# Side-chain changes in a nanobody designed against a DUF3786 domain

The target was a bacterial DUF3786 domain-containing protein: MAVTAPVFDRIMNDYLSQVARLEDVARISAALGVRYDEKGYRVGFFNRQFTIGDERIVDQTGKAPNHSTSVILCQYLLLCPDPPVVDRSLVTYKDFKDAAPYVGGFKNTVGRPIAGHFEGNMDKLEQQCLALGGRPWETDVSCQLAFQFRALPRVPVFLLFNDADEDFPAQCTLLFQRDAASYLDMECLAMVGATLAARLQGK

The starting binder was a nanobody (VHH): QVQLVESGGGLVQPRGSLRLSCAASGFTYKYGLMSWYRQAPGKEREMVSTIYYDGTITNYSDSVKGRFTISRDNAKNTVYLHMNSLKPEDTAVYYCNAWSPLENPWGQGTQVTVSS

The predicted pose of the binder on its target:
Amino acid sequence: MAVTAPVFDRIMNDYLSQVARLEDVARISAALGVRYDEKGYRVGFFNRQFTIGDERIVDQTGKAPNHSTSVILCQYLLLCPDPPVVDRSLVTYKDFKDAAPYVGGFKNTVGRPIAGHFEGNMDKLEQQCLALGGRPWETDVSCQLAFQFRALPRVPVFLLFNDADEDFPAQCTLLFQRDAASYLDMECLAMVGATLAARLQGK
Amino acid sequence: QVQLVESGGGLVQPRGSLRLSCAASGFTYKYGLMSWYRQAPGKEREMVSTIYYDGTITNYSDSVKGRFTISRDNAKNTVYLHMNSLKPEDTAVYYCNAWSPLENPWGQGTQVTVSS
């Protein structure tokens, strides 16, 4: 019997109650690049659209997202900086001020799985990036494959991949804009990376 | 990485009480759960109780509801399982688990034996 499922449901009800209490919906919607109407907030997350209503979160087909996605969507709405923050300089996850406790978990759920799964299969990685709504990214960084994703409207994610050669295994690095830390805490940002990795692997 | 150390197990008479502790090192994942599981001889590991990181939301398996209480001391980064009205059926190795989207570590386990 799953003892954790009722706990997740109650956590979500608490988050949704907090979201329902948010004031100044027009400011939040403009700052975060989301829409609000009688059904609630409409938020894009990668290639999906979600509705965050008073009692539940659903995608375009009426299905509830997993726990990670639900938490990310709620935190994006709840953290909303005032005023909005803009700093588009690119950094790796470990470069964020408060990232240190999560760097190991990030590496083990994001860069390593992508590199391992797609080693020798860069064409498949490209197919999966496109399927997730990624776009080829024109960058001066020397790498074999570069893609950009709109994880959330104010939180883009950039993927760099080099396949294995004689001397080195495949490597995958994610970059973020520095302002990402104003829209998600470090744990949620790591969960965004883990979601990308899982989706690329067909999960 | 989170490391978990259980303590407080032992031998206890039926209807007795015992408190288990699970000390987490470093930090705790905010969007995860901490849980107690148990495994009796010859049985599958089963979930006993779960607590949200801030202590506000808890749940229990039907077999322990009303007898066991899970709690958390944030200052000590420690989760407790207060076990009352113990029965021989509660005899098991009790394991602490911390689940999150980023990692899922386990403790080493602590033995609880309720004499028959």

The site was largely helical. In the starting model, the nanobody's CDR1 lay against target Y102 and E187 and reached the area around Y15, V71 and M191. CDR2 ran along target V3, T4, V7, R10 and I11, while CDR3 met F8, H67, S68, A190 and M191. Residues are numbered sequentially along each chain, without an antibody numbering scheme.

All structures and effects on binding described here came from prediction, and none from laboratory measurement. Each candidate was compared with its parent, the best design up to that point. Changes always refer to nanobody residues.

## T50I/P101F

T50I/P101F was predicted to bind more tightly than the starting design. In CDR3, P101 had touched target S68 and M191, and phenylalanine extended this contact to F8, H67 and V71. In CDR2, I50 lay against target V3 and V7, where threonine had met T4 and V7. Both changes added nonpolar surface opposite largely nonpolar residues, which plausibly outweighed the loss of the hydrogen bond from binder Y31 to target D185. The candidate became the parent.

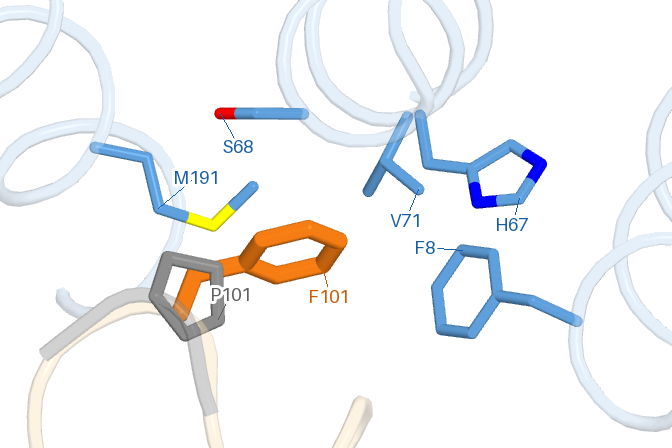
P101F beside target F8, H67, S68, V71 and M191, with the old side chain gray, the new one orange and target residues blue. The close-ups each come from a single predicted structure, whose polar contacts are dashed; the text counts only contacts that most of the models share.

## N59Q/F101E

The calculation strongly disfavored N59Q/F101E, which yielded no reliable complex. N59 in CDR2 had only grazed target P6 and V7. The likelier cause was glutamate at 101, which put a charge where the ring had lain among target F8, V71 and M191.

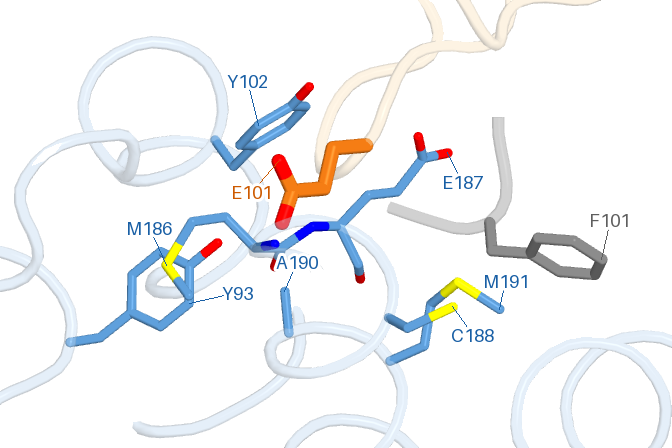
F101E laid onto the parent's pose, with target residues including Y102, E187, C188 and M191.

## Y31N/N59Q

Y31N/N59Q was expected to help binding. Y31 in CDR1 had rested against target Y15, V71, E187 and C188 and hydrogen-bonded to Q75. The smaller asparagine gave up most of this but formed hydrogen bonds to Y15 and E187, keeping the backbone bond to E187. Its amide seemed well suited to these polar partners, although the longer Q59, now settled against target V7, may also have contributed. Both changes were carried forward.

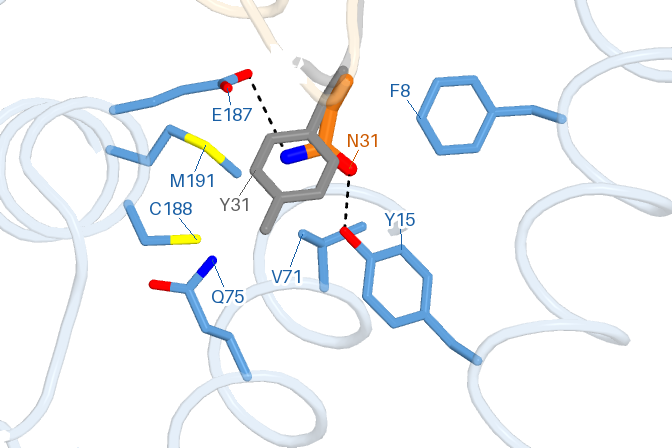
Y31N with target Y15, V71, Q75, E187 and C188.

## I50T/F101H

I50T/F101H was predicted to bind far more weakly, and no dependable pose emerged. Both changes made nonpolar contacts more polar, at 50 against target T4 and V7 and at 101 against the patch around F8 and M191. Threonine had been accommodated in the starting design, so suspicion fell mainly on histidine.

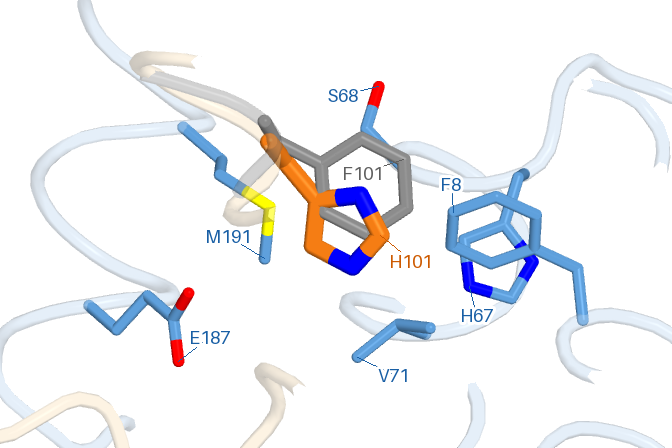
F101H with target F8, H67, S68, V71 and M191.

## G26P/K30Y

G26P/K30Y was predicted to be very harmful, leaving the binding mode unresolved. G26 had no stable target contact, and K30 bonded to target E187 through its backbone. Proline may have distorted CDR1, while tyrosine removed a positive charge near the acidic target residues D185 and E187.

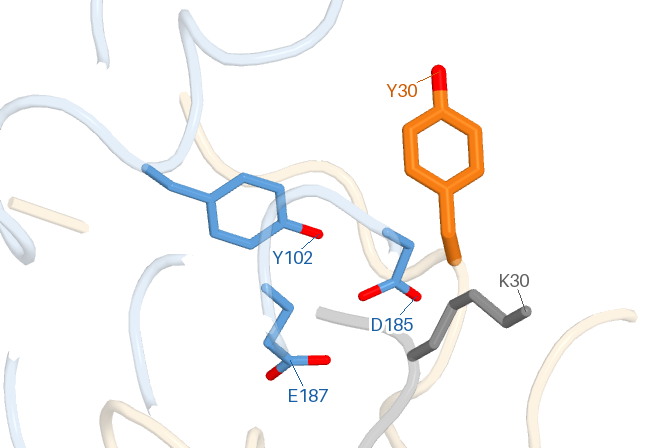
K30Y near target Y102, D185 and E187.

## Y29W/K30R

Much weaker binding was predicted for Y29W/K30R, which could not be placed with confidence. Y29 in CDR1 had lain against target Y102 and E187. Arginine preserved the charge at 30, so the larger indole at 29 may have fitted poorly, though the two effects were not separated.

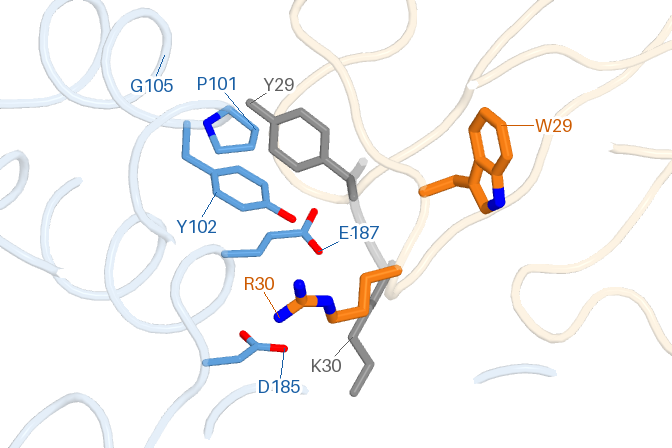
Y29W and K30R near target P101, Y102, D185 and E187.

## N31G/F101I

N31G/F101I was expected to hurt badly and gave no trustworthy pose. Glycine removed the amide that bonded to target Y15 and E187. Isoleucine kept position 101 hydrophobic, but its short, branched shape probably could not span the surface the ring had covered.

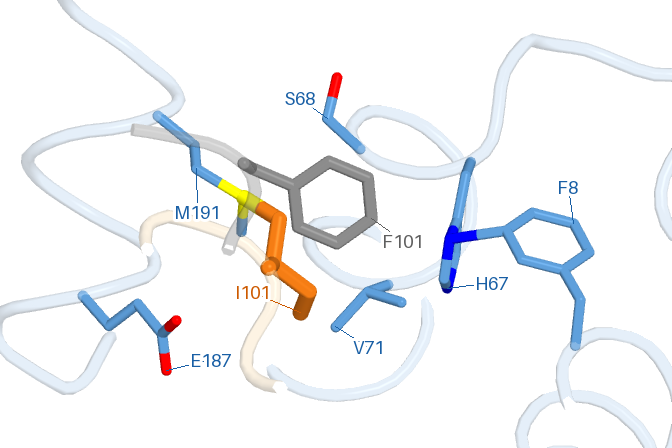
F101I with target F8, H67, S68, V71 and M191.

## G32V/F101Y

G32V/F101Y was heavily disfavored, with no settled arrangement of the two proteins. Tyrosine added a hydroxyl to the ring facing target F8, V71 and M191, where it may have lacked room or a partner. G32 made no lasting target contact, but valine could have strained CDR1 next to N31.

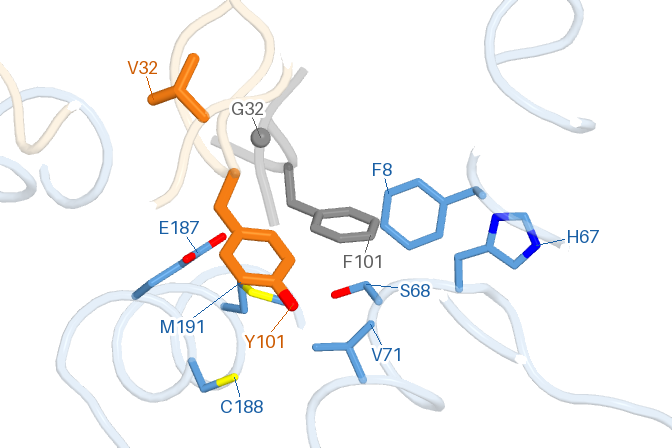
G32V and F101Y laid onto the parent's pose, near target F8, V71, E187 and M191.

## Q59V/W99S

Q59V/W99S was predicted to weaken binding greatly. W99 in CDR3 had leaned on target F8, whereas serine made no consistent contact. V59 only brushed target V7 and R10, and the neighboring binder residues I57 and T58 lost their contacts with I11 and R10, respectively. A new salt bridge from binder K30 to target D185 apparently could not offset the looser hold on the N-terminal helix.

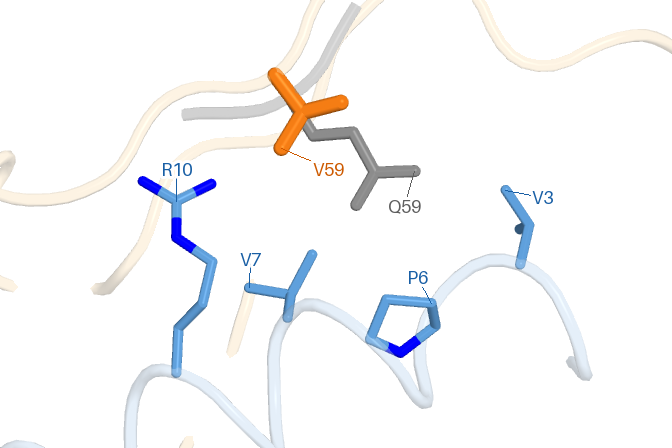
Q59V beside target V3, P6, V7 and R10.

## Y29F/Q59N

The calculation went sharply against Y29F/Q59N and found no convincing pose. Phenylalanine removed the hydroxyl from the ring lying against target Y102 and E187, and asparagine shortened the side chain touching V7. Earlier designs had accommodated N59, hinting that the hydroxyl mattered, but the known contacts did not explain so large a loss.

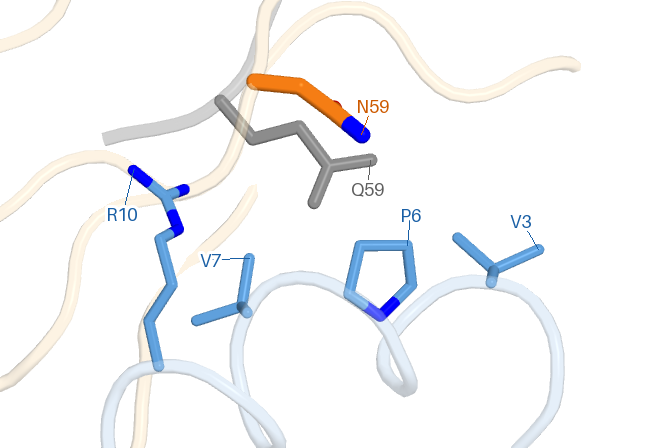
Q59N laid onto the parent's pose, beside target V3, P6, V7 and R10.

## L33D/I57L

L33D/I57L was predicted to be highly harmful, and its placement was uncertain. L33 in CDR1 had covered target T4 and V7, a poor setting for a carboxylate that would have to shed water. Leucine at 57 in CDR2 was a milder change, though it may have disturbed the fit against target V7, R10 and I11.

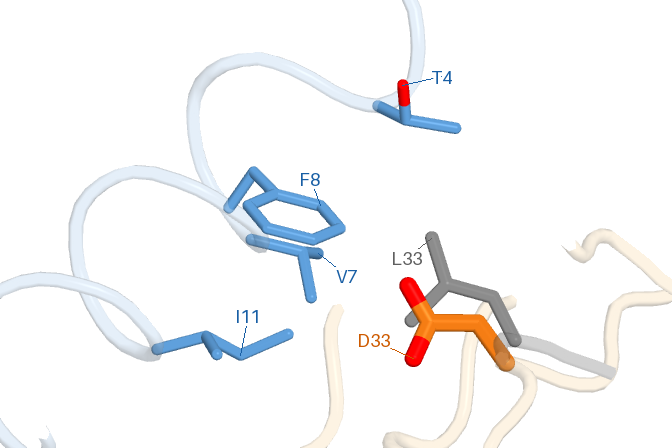
L33D laid onto the parent's pose, beside target T4, V7, F8 and I11.

## I50V/L102F

I50V/L102F was predicted to bind more weakly. Valine kept the contact with target V7 but lost T4. In CDR3, F102 retained leucine's contacts with target G105, A190 and M191 and also touched T109. However, binder F101 lost target F8 and V71, suggesting that the bulkier neighbor displaced it.

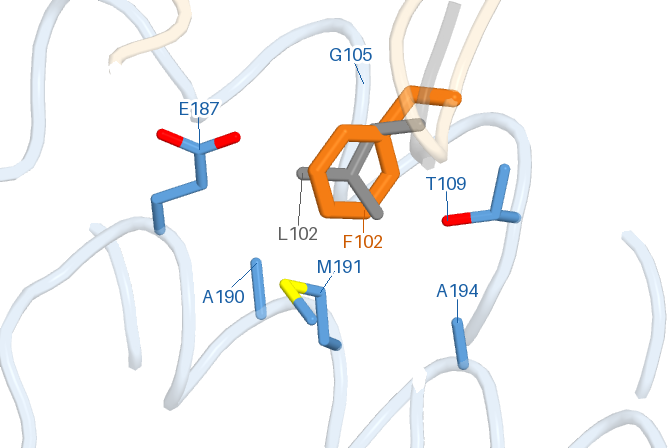
L102F with target G105, T109, A190, M191 and A194.

## T28R/Y29G

T28R/Y29G was expected to hurt considerably. R28 in CDR1 touched target P101 and kept the backbone bond to Y102, but lost threonine's additional hydrogen bond to that residue. G29 scarcely reached target Y102 and E187. The loop thus gave up both packing and a polar contact, which probably accounted for the decline.

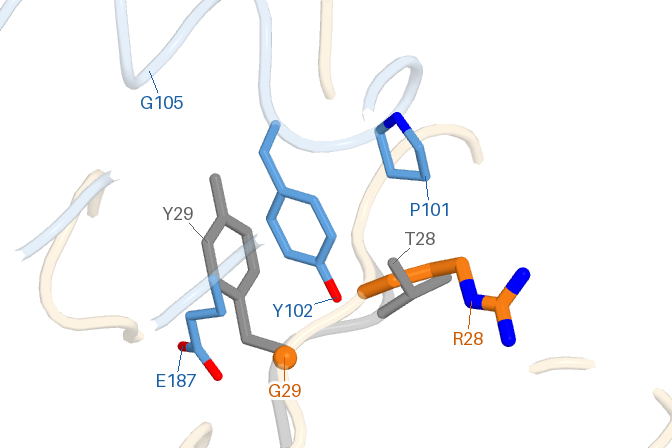
T28R and Y29G near target P101, Y102, G105 and E187.

## G26A/Y29I

G26A/Y29I was strongly disfavored and produced no credible complex. Isoleucine offered target Y102 and E187 neither a flat ring nor a polar group. Alanine, at a position without steady target contact, may have restricted the CDR1 backbone.

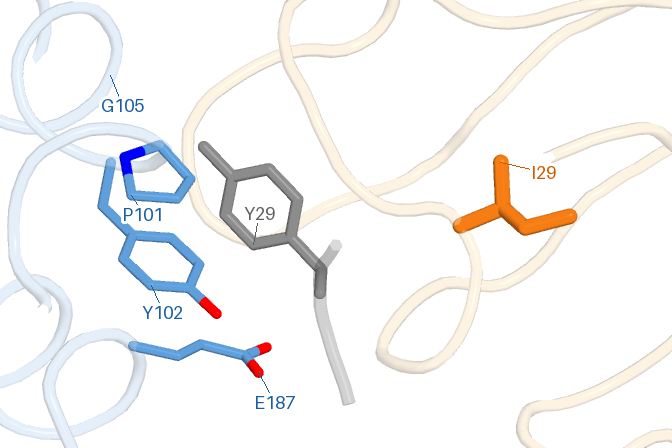
Y29I laid onto the parent's pose, near target P101, Y102, G105 and E187.

## Y29L/G32K

Y29L/G32K was likewise predicted to bind far more weakly, with no well-defined pose. Leucine put another purely aliphatic side chain opposite target Y102 and E187. Lysine introduced bulk and charge at 32, where the loop may have needed glycine.

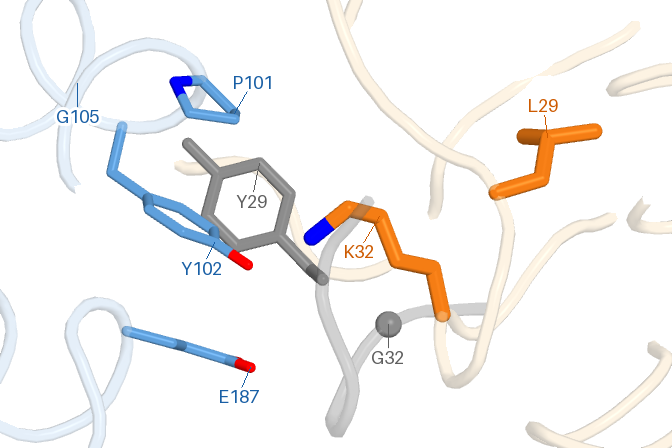
Y29L and G32K laid onto the parent's pose, near target P101, Y102, G105 and E187.

## M34L/Y52N

M34L/Y52N was predicted to bind much more tightly. Neither methionine nor leucine at 34 in CDR1 had a stable target contact. In CDR2, Y52 had rested on target I11, which asparagine only skimmed. The contacts therefore did not explain the gain, which may have reflected better internal packing or relief of crowding. The candidate became the parent.

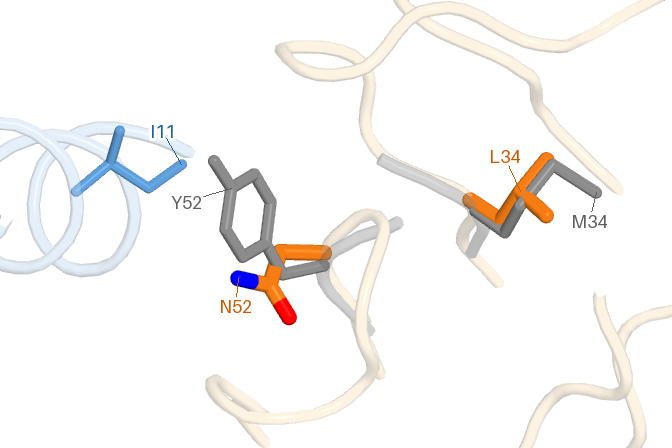
M34L and Y52N, with target I11.

## Y29S/T58V

Y29S/T58V was expected to hurt binding. Serine traded tyrosine's packing against target Y102 and E187 for a hydrogen bond to E187, and binder T28 lost its backbone bond to Y102. V58 in CDR2 preserved the backbone bond to target R10, so the lost ring was the likelier cause.

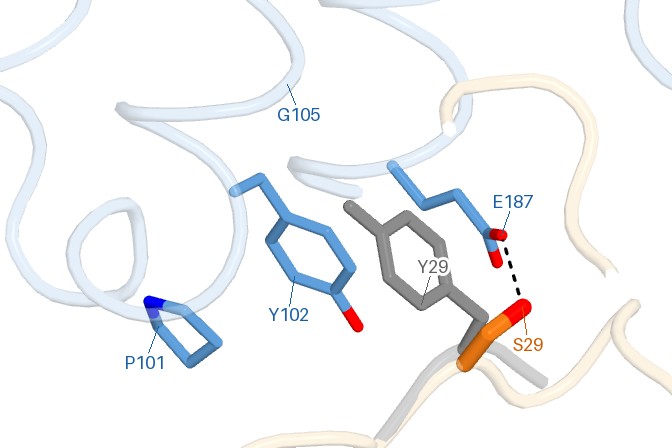
Y29S near target P101, Y102, G105 and E187.

## The resulting design and the preferences of the site

The best design overall carried Y31N/M34L/T50I/Y52N/N59Q/P101F. It had a confidently modelled interface and was predicted to bind far more tightly than the starting nanobody.

Its sequence was: QVQLVESGGGLVQPRGSLRLSCAASGFTYKNGLLSWYRQAPGKEREMVSIINYDGTITQYSDSVKGRFTISRDNAKNTVYLHMNSLKPEDTAVYYCNAWSFLENPWGQGTQVTVSS

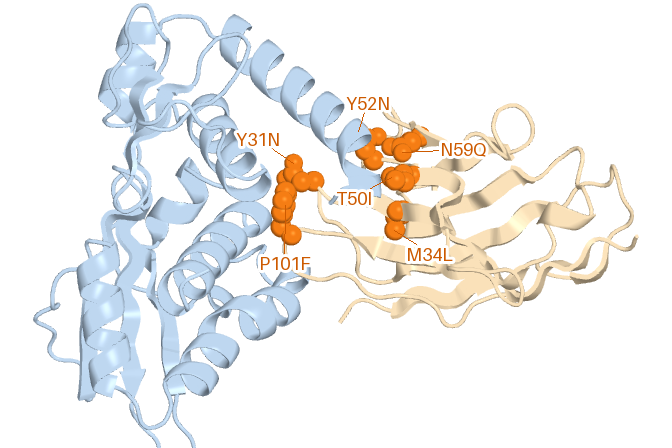
The final complex, with the target pale blue, the binder pale orange and side chains that differ from the start as orange spheres.

Because changes came in pairs, preferences at single positions remained inferences. The predictions favored nonpolar cover for the target's N-terminal helix, with binder L33, M47, I50 and I57 along V3, T4, V7 and I11, and W99 against F8. Q59 added contact with target V7, and the backbone at 58 bonded to R10. In CDR3 they favored phenylalanine at 101, spanning target F8, H67, S68, V71 and M191, with leucine beside it at 102.

In CDR1 the predictions favored T28 bonding to target Y102, Y29 lying against Y102 and E187, the backbone of K30 bonding to E187, and asparagine at 31 bonding to Y15 and E187. L34 and N52 were favored together despite making little contact.

The calculation disfavored every candidate that replaced Y29, F101, or the glycines at 26 and 32. It also argued against charge on the nonpolar patches, a small residue at 99 and extra bulk at 102.